# Tuning an antibody against a Frankliniella fusca reductase

The starting design is an antibody Fv whose heavy chain (HC) and light chain (LC) straddle a highly charged patch on 4-hydroxy-tetrahydrodipicolinate reductase from Frankliniella fusca. Every structure and binding effect here is calculated, and none is measured.

Target, possibly a single domain of the protein: MVQQQERCRRAGCRLALMAVFEEFNKKGEIIPYIKAKEISVGDVFVPIVIGKCMTKFGERLYADVNIEEVKKRLVLPKRYSDFPEGNVLMLNREIERNCPPKIKAVARCGEGFRWEMKQHGEEFDAAAAKDI

Starting design: VH: DVQLQESGPSLVKPSQTLSLTCSVTGDSITSRYWSWIRKFPGNRLEYMGYVLRNGDTDYNPSLKSRISITRDTSKNQYYLDLNSVTTEDTATYYCANQATSYWGQGTLVTVSA VL: DIVLTQSPATLSVTPGNSVSLSCRASQSIGTNLHWYQQKSHESPRLLIKAASTRVSGIPSRFSGSGSGTDFTLSINSVETEDFGMYFCQQALDDIRTFGGGTKLEIK

The predicted pose of the binder on its target:
């Protein structure tokens, strides 16, 4: 029985490490980017993860979203790259708690968009996009 | 539930335009991306193109000069126009959402003199 | 230009036996691969999305695996209702492409 308890404790360790390894292996996924033509003013997206990535143009904030039943990466404009890492972690914890924020393309800004974020359960104006 | 129904002619002459209608119920035509797909004799499937929620389109490069996908939001319908058809365009045509999780029943279009 | 090659073209099986269908992509597509079933005179039916996620309502005898370029659809204990055509589809590009299909038929 001691062996079973030790194996159960190691199994718990292994399950925790398996989660770490699965997370590492998911980083190798190919996630297509959302194209500019897929975004209109008024569109609302629900992040399934928020992060930062290094691009050839510097660090960028991103949100992975489901659009037409496909996971795609929404890369946010450079002006959002100063978003603190602690806030990213906080938002990802809310997503893990099934309380994801919403982000809305509220206006065109140059070749991109100005974005607004609201917490889970808050509503945008009546022109909010339908579920995707 | 989302339902799709194709309609249009079953016979088209070579060099004419093949025109089909997809009627959508259970969802607004502006809430999703909608596509046309065809299945040739011999079971080969070809994704022809789709219309985005804002009305823009994206077409298979093999069809780009001949294909047009449009919609009428007041009728909750979208359309396929395929110009300058040949017998090689004989196929069963399906409407579907872009993700291809909902399909119409398909309509056979024969291109023949 | 992503090309999907399915093998075999035809697979004969006795009901109750298990089978595996292969789909190979000409370049890495990650897990952006879907599997469809099409029976005679029916529209295609989505079985597996994203290489391994079974769609709600699909029997558990269907499973998908693989990533990158090599993908497998497995059917454990084939039932008579499973006979028909099976297609893979790449979903990395918004203009999707399909494999040539595998016909599953009774032995």
């Amino acid at each position: 029985m001691v062996q079973q308890q030790e194996r159960c404790r190691r199994a718990g360790c292994r399950l925790a490490l398996m989660a770490v390894f699965e997370e590492f292996n998911k980083k190798g996924e190919i996630i297509p980017y959302i194209k500019a033509k897929e975004i209109s003013v008024g569109d609302v997206f629900v992040p399934i993860v928020i992060g930062k990535c290094m691009t050839k143009f510097g660090e960028r904030l991103y949100a992975d979203v489901n659009i037409e039943e496909v996971k795609k990466r929404l890369v946010l404009p450079k002006r959002y790259s100063d978003f603190p890492e602690g806030n990213v972690l906080m938002l990802n914890r809310e997503i893990e708690r099934n309380c994801p924020p919403k982000i809305k393309a509220v206006a065109r800004c140059g070749e991109g968009f100005r974005w607004e974020m609201k917490q889970h359960g808050e509503e945008f104006d009546a022109a909010a996009a339908k579920d995707i | 539930d989302v339902q799709l129904q194709e309609s249009g002619p079953s016979l088209v002459k070579p060099s004419q335009t093949l025109s089909l209608t997809c009627s959508v119920t259970g969802d607004s035509i502006t809430s999703r991306y909608w596509s046309w797909i065809r299945k040739f004799p011999g079971n080969r499937l070809e994704y022809m193109g789709y219309v985005l929620r804002n009305g823009d389109t994206d077409y298979n490069p093999s069809l780009k000069s001949r294909i047009s996908i449009t919609r009428d939001t007041s009728k909750n319908q979208y359309y396929l126009d395929l110009n300058s058809v040949t017998t090689e365009d004989t196929a069963t045509y399906y409407c579907a959402n872009q993700a291809t999780s909902y399909w119409g029943q398909g309509t056979l279009v024969t291109v023949s003199a | 230009d992503i090309v999907l090659t399915q093998s075999p073209a035809t697979l004969s099986v006795t009901p109750g036996n298990s089978v595996s269908l292969s789909c190979r992509a000409s370049q890495s597509i990650g897990t952006n691969l879907h599997w469809y079933q099409q029976k005679s005179h029916e529209s295609p039916r989505l079985l597996i999305k994203a290489a391994s996620t079974r769609v709600s309502g699909i029997p558990s005898r269907f499973s998908g695996s693989g990533s990158g370029t090599d993908f497998t659809l497995s059917i454990n204990s084939v039932e008579t209702e499973d006979f028909g055509m099976y297609f893979c589809q790449q979903a990395l590009d918004d203009i999707r492409t399909f494999g040539g299909g595998t016909k599953l038929e009774i032995k």

Numbering is sequential along each chain. Antibody residues carry HC or LC, and unprefixed residues belong to the target.

HC Tyr33 lies against Glu38, Ile67 and Glu68. In CDR-H2, HC Leu52 rests on the helical Lys37 and Glu38, while HC Arg53 and HC Asp58 form salt bridges with Asp43 and Lys37, respectively. CDR-H3 meets Glu69. LC Asn32 and LC Leu92 hold the loop around Ile30, and LC Asp94 pairs with Lys35 and Lys72.

## 1. Does HC Ser28→Ile + HC Asp58→Glu + HC Gln98→Arg push predicted affinity up or down?

Neither, it seems, so the start remains the running best. In CDR-H3, HC Gln98 only grazes Glu68, whereas arginine forms salt bridges with Glu38 and Glu68 but also approaches the positive Lys72. HC Glu58 keeps the Lys37 salt bridge without aspartate's close packing, and HC position 28 stays off the target. Elsewhere, LC Lys49 gains a salt bridge to Glu69 as HC Ser101 loses its hydrogen bond there. The gains and losses may cancel.

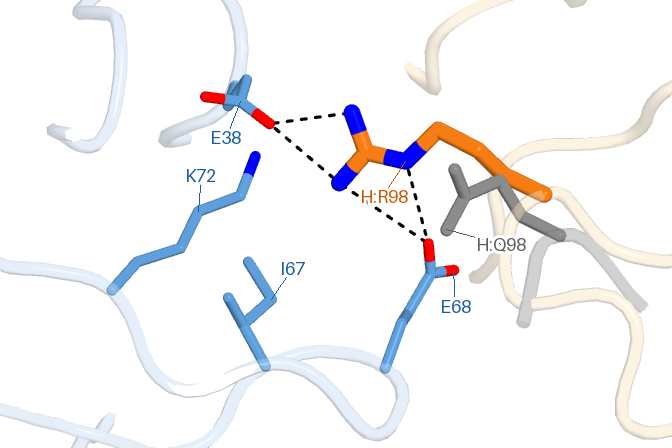
HC Gln98→Arg near Glu38, Ile67, Glu68 and Lys72, with the old side chain gray, the new one orange and the target blue. Here and below, any dashes link polar atoms that lie close in one sampled model; the text counts only contacts that most of the models share.

## 2. Does HC Asp56→Lys + HC Asn97→Leu strengthen the modelled hold on the target?

Yes, it does, and both mutations enter the running best. In CDR-H2, HC Asp56 hardly reaches Lys37, while lysine lies against it, despite their shared charge and the nearby Arg108. HC Leu97 trades a faint contact with Glu69 for one with Glu68. The benefit may be indirect, since HC Arg32 gains a salt bridge to Glu68 and HC Asn54 a hydrogen bond to Ser40.

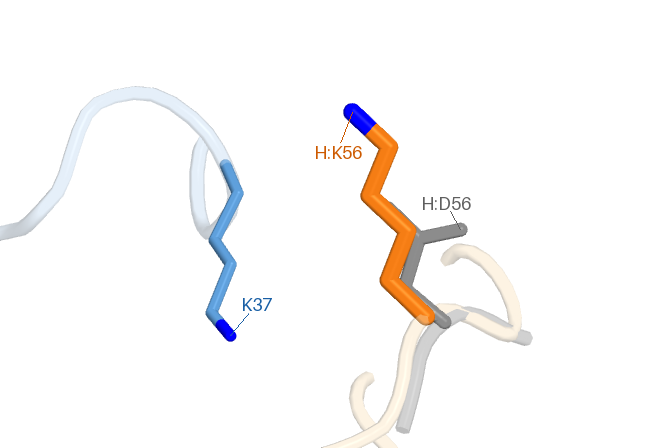
HC Asp56→Lys beside Lys37.

## 3. Any predicted binding penalty from HC Ala99→Tyr + LC Leu92→Phe?

Yes, a penalty, and the pair is dropped. HC Ala99 sits against Glu68 and Glu69. Tyrosine reaches further, touching Ile67, Glu68, Val70 and Lys72 and hydrogen bonding to Glu38 and Lys72. However, HC Tyr33 loses its hold on Glu38 and its backbone hydrogen bond to Glu68, suggesting that the new ring displaces a more useful one. LC Phe92 covers Ile30 and Pro32 just as leucine does.

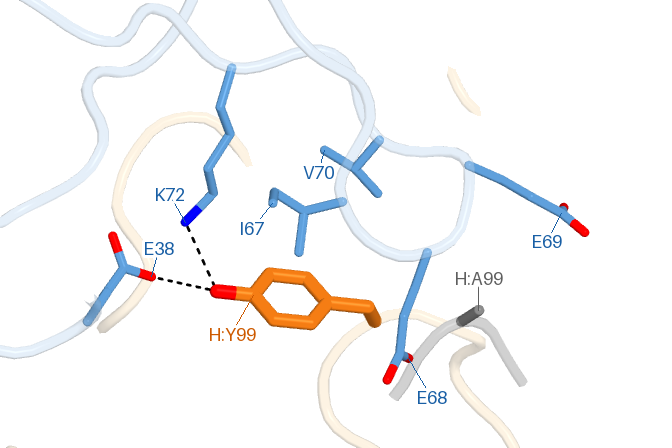
HC Ala99→Tyr among Glu38, Ile67, Glu68, Glu69, Val70 and Lys72.

## 4. How does HC Ile29→Val + HC Gln98→Lys affect predicted recognition of the target?

Recognition suffers badly, and the running best stands. HC Ile29, in CDR-H1, has no lasting target contact, and HC Gln98 only brushes Glu68. Lysine looks a natural partner for that glutamate, but the variant has no reliable placement on the target, so contacts cannot explain the drop.

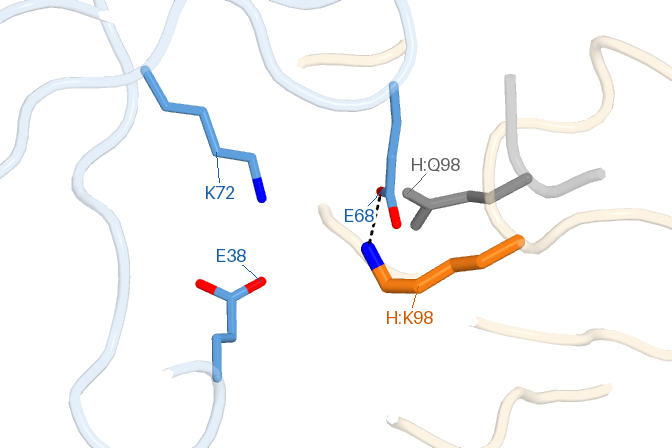
HC Gln98→Lys with Glu38, Glu68 and Lys72.

## 5. Is HC Thr57→Ile + LC Asn32→Pro predicted to bind more strongly or more weakly than the running best?

Much more weakly, so it is set aside. HC Thr57 makes a backbone hydrogen bond to Lys37, and isoleucine loses touch with the target. LC Asn32, in CDR-L1, hydrogen bonds to the Ile30 backbone, while proline, which has no donor, merely skims Val70. HC Tyr33 also slips off Glu38. Losing polar anchors on both chains probably loosens the whole fit.

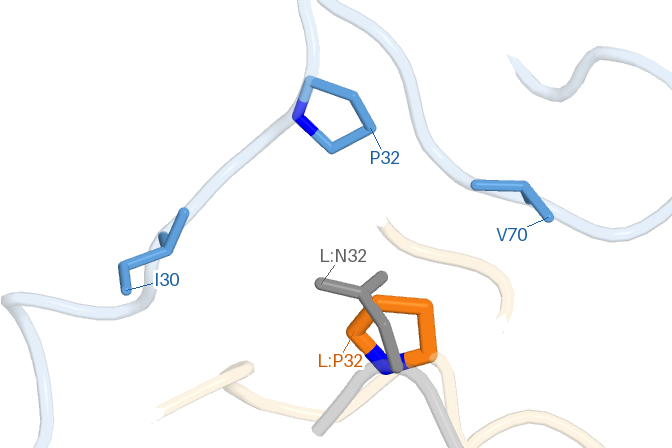
LC Asn32→Pro with Ile30, Pro32 and Val70.

## 6. Should we expect HC Thr30→Ile + HC Ala99→Arg + LC Ala91→Asn to boost binding?

No, expect a steep decline. The variant finds no convincing binding position and is discarded. In the running best, HC Thr30 is off the target, LC Ala91 grazes Val70, and HC Ala99 nestles against Glu68 and Glu69. Arginine matches those glutamates in charge but, like tyrosine, may be too bulky. The other mutations could also be responsible.

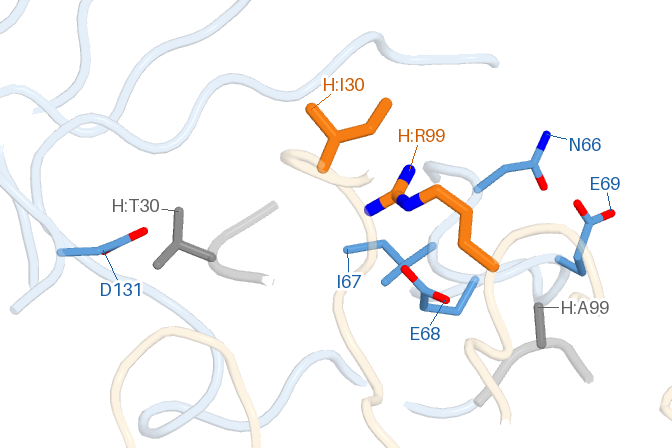
HC Ala99→Arg and HC Thr30→Ile overlaid on the earlier design's pose, with Asn66, Ile67, Glu68, Glu69 and Asp131.

## 7. Which way does HC Lys56→Glu + LC Gly30→Met move computed affinity?

Sharply down, and neither mutation is kept. HC Lys56 lies against Lys37, and LC Gly30 lightly touches Gly28 and Ile30. The variant's placement is too uncertain to give new contacts. Negative charge alone seems a poor explanation, because the start has aspartate at HC position 56. Methionine may instead crowd the target loop or strain CDR-L1.

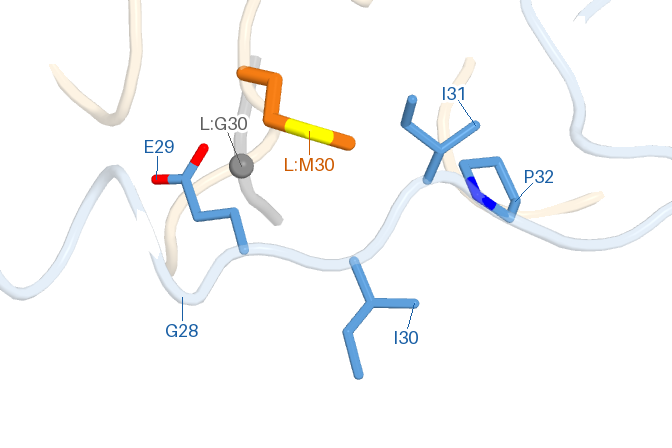
LC Gly30→Met beside the target loop from Gly28 to Pro32.

## 8. Does LC Ile29→Leu + LC Asp94→Glu tighten the predicted grip?

No, modelled binding gets weaker, and the running best is unchanged. LC Asp94, in CDR-L3, bridges Lys35 and Lys72. Glutamate keeps only Lys72 and remains near the like-charged Glu38, while HC Asp58 also loses a salt bridge to Lys35. LC position 29 just brushes Ile30 either way. The shorter acid probably fits between the lysines better.

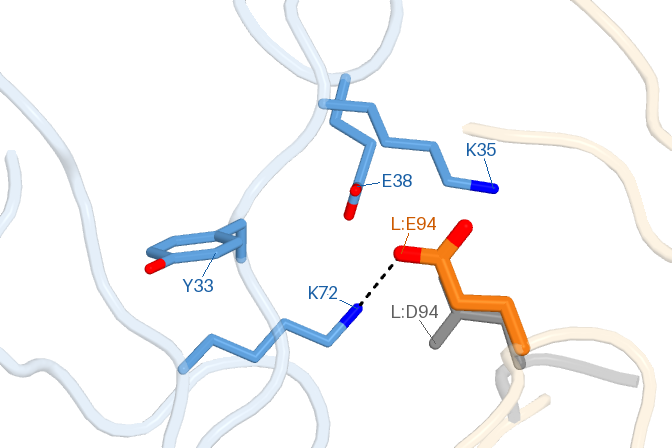
LC Asp94→Glu with the target's Tyr33, Lys35, Glu38 and Lys72.

## 9. Is there a computed binding cost to HC Thr30→His + HC Tyr33→Phe?

Yes, a heavy one, and the pair is rejected. HC Thr30 makes no regular contact, but HC Tyr33 is central and hydrogen bonds to Glu38. Phenylalanine keeps the ring without the hydroxyl, and the variant no longer docks reliably. The missing hydroxyl is a plausible cause, although both variants that alter HC Thr30 fare very poorly.

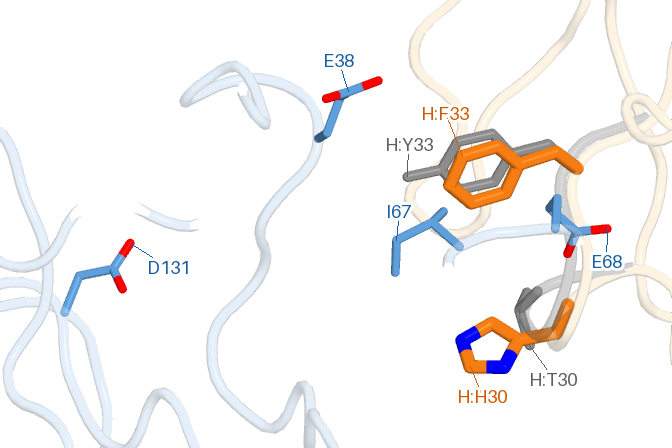
HC Tyr33→Phe and HC Thr30→His with Glu38, Ile67, Glu68 and Asp131.

## 10. What does HC Ile29→Val + HC Gln98→Lys + HC Thr100→Gly do to modelled recognition?

Recognition improves, and all three mutations join the running best. HC Lys98 settles against Glu68, which glutamine only grazes, though it sits near Lys72. HC positions 29 and 100 stay off the target before and after.

This is step 4 plus HC Thr100→Gly, so the glycine makes the difference in this background. It may give CDR-H3 the freedom to accommodate the lysine.

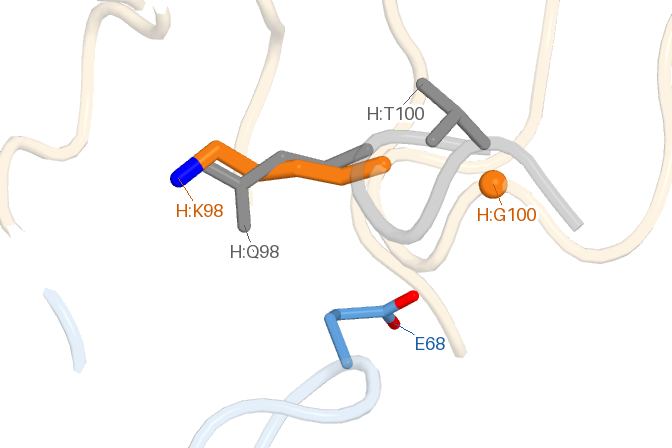
HC Gln98→Lys and HC Thr100→Gly with Glu68.

## 11. Does HC Arg32→Asn + HC Leu52→Ile make a stronger or a weaker predicted binder?

A far weaker one, with no trustworthy docked structure, so the running best stays. HC Arg32 forms a salt bridge with Glu68 that the short, neutral asparagine cannot replace. HC Leu52 rests on Lys37 and Glu38, where isoleucine's branch near the backbone may fit awkwardly. Either could account for the loss.

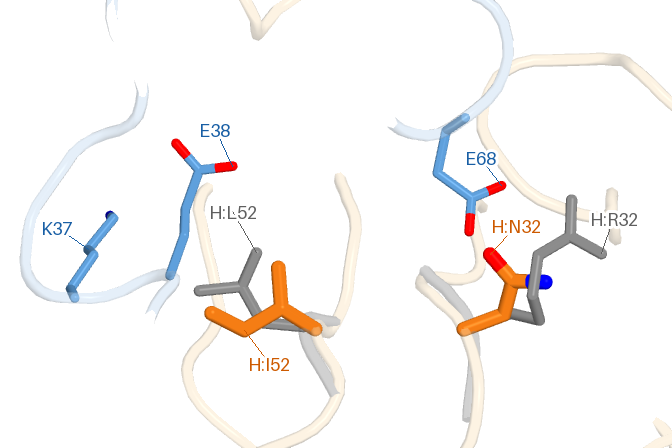
HC Leu52→Ile and HC Arg32→Asn overlaid on the earlier design's pose, with Lys37, Glu38 and Glu68.

## 12. Should HC Leu52→Ala + HC Ala99→Gly be expected to boost binding?

Yes, a boost is likely, and this becomes the running best. HC Ala52 keeps Glu38 but releases Lys37. HC Gly99 gives up alanine's packing and its backbone hydrogen bond to Glu68, leaving only light contact with Glu68 and Glu69. HC Arg53 also loses Asp43, and HC Lys56 leaves Lys37.

In exchange, HC Tyr50 hydrogen bonds to Glu38, and HC Asn54 to that residue's backbone. Trimming side chains seems to let these neighbors close in, though neither mutation is tested alone.

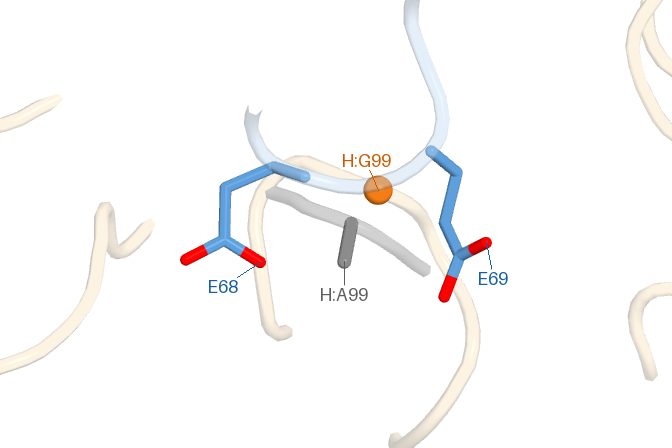
HC Ala99→Gly beside Glu68 and Glu69.

## 13. Does HC Asn54→Ser + HC Lys98→Ile raise or lower predicted affinity?

It lowers it, and neither mutation is carried forward. HC Asn54 hydrogen bonds to Ser40 and the backbones of Lys37 and Glu38. The shorter serine retains only the Lys37 bond, though it still touches Glu38. HC Ile98 meets Glu68 as lysine does, but without a complementary charge. HC Lys56 regains Lys37 while HC Thr57 loses its bond there. The thinner hydrogen bond network is a likely cause.

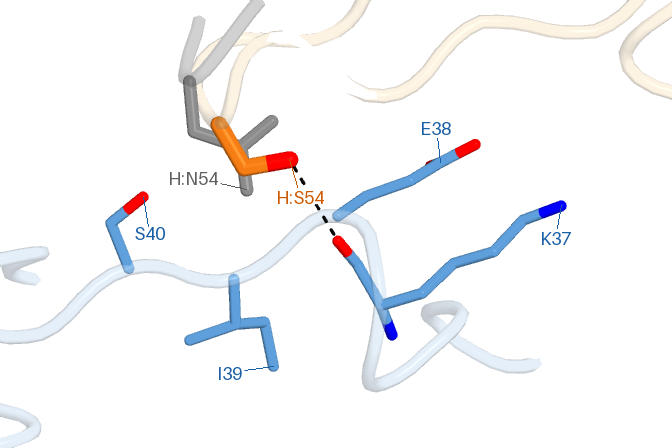
HC Asn54→Ser with Lys37, Glu38, Ile39 and Ser40.

## 14. Does HC Tyr50→Arg + LC Leu92→Ser + LC Arg96→Lys strengthen modelled binding?

No, it is predicted to become much weaker, and the variant is dropped. HC Tyr50 offers Glu38 a ring and a hydrogen bond, LC Leu92 covers Ile30 and Pro32, and LC Arg96 skims Glu68 and Val70. With no dependable placement for the variant, we can only infer that arginine is a poor substitute for the ring or that serine leaves the hydrophobic patch bare.

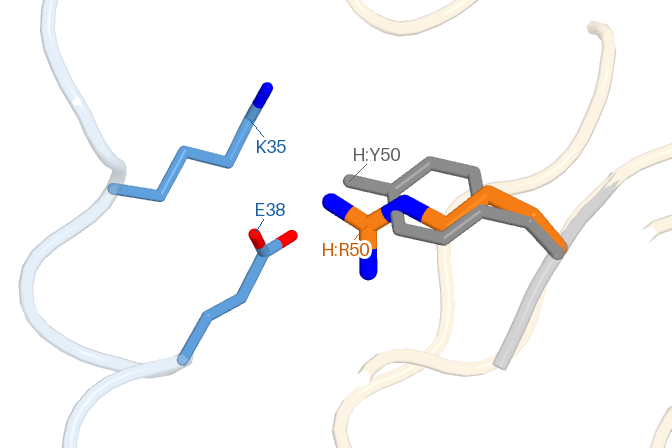
HC Tyr50→Arg overlaid on the earlier design's pose, with Lys35 and Glu38.

## What this target wants

The overall best comes from step 12, with a confidently modelled interface and far better predicted binding than the start. It carries HC Ile29→Val + HC Leu52→Ala + HC Asp56→Lys + HC Asn97→Leu + HC Gln98→Lys + HC Ala99→Gly + HC Thr100→Gly.

Final design: VH: DVQLQESGPSLVKPSQTLSLTCSVTGDSVTSRYWSWIRKFPGNRLEYMGYVARNGKTDYNPSLKSRISITRDTSKNQYYLDLNSVTTEDTATYYCALKGGSYWGQGTLVTVSA VL: DIVLTQSPATLSVTPGNSVSLSCRASQSIGTNLHWYQQKSHESPRLLIKAASTRVSGIPSRFSGSGSGTDFTLSINSVETEDFGMYFCQQALDDIRTFGGGTKLEIK

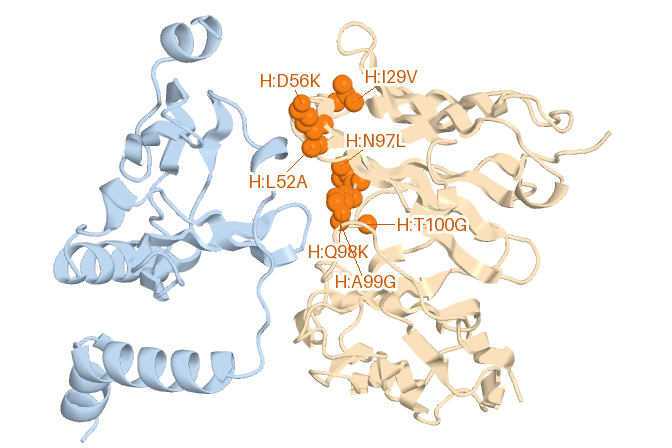
The final complex, with the target pale blue, the binder pale orange and side chains that differ from the start as orange spheres.

The predictions favor surrounding Glu38 with hydrogen bonding side chains, namely HC Tyr33, HC Tyr50 and HC Asn54, while HC Thr57 holds Lys37 through its backbone. Glu68 and Glu69 suit positive partners, here HC Arg32, HC Lys98 and the framework's LC Lys49. The Ile30 loop takes a donor at LC Asn32 and a hydrophobic side chain at LC Leu92, and Lys35 and Lys72 suit the short acid LC Asp94.

The models also favor small residues at HC positions 52, 99 and 100, apparently to make room for those contacts. Since the mutations come in groups, most single preferences remain inferences. The predictions argue against bulk at HC position 99, stripping the polar anchors, and adding contacts that displace HC Tyr33.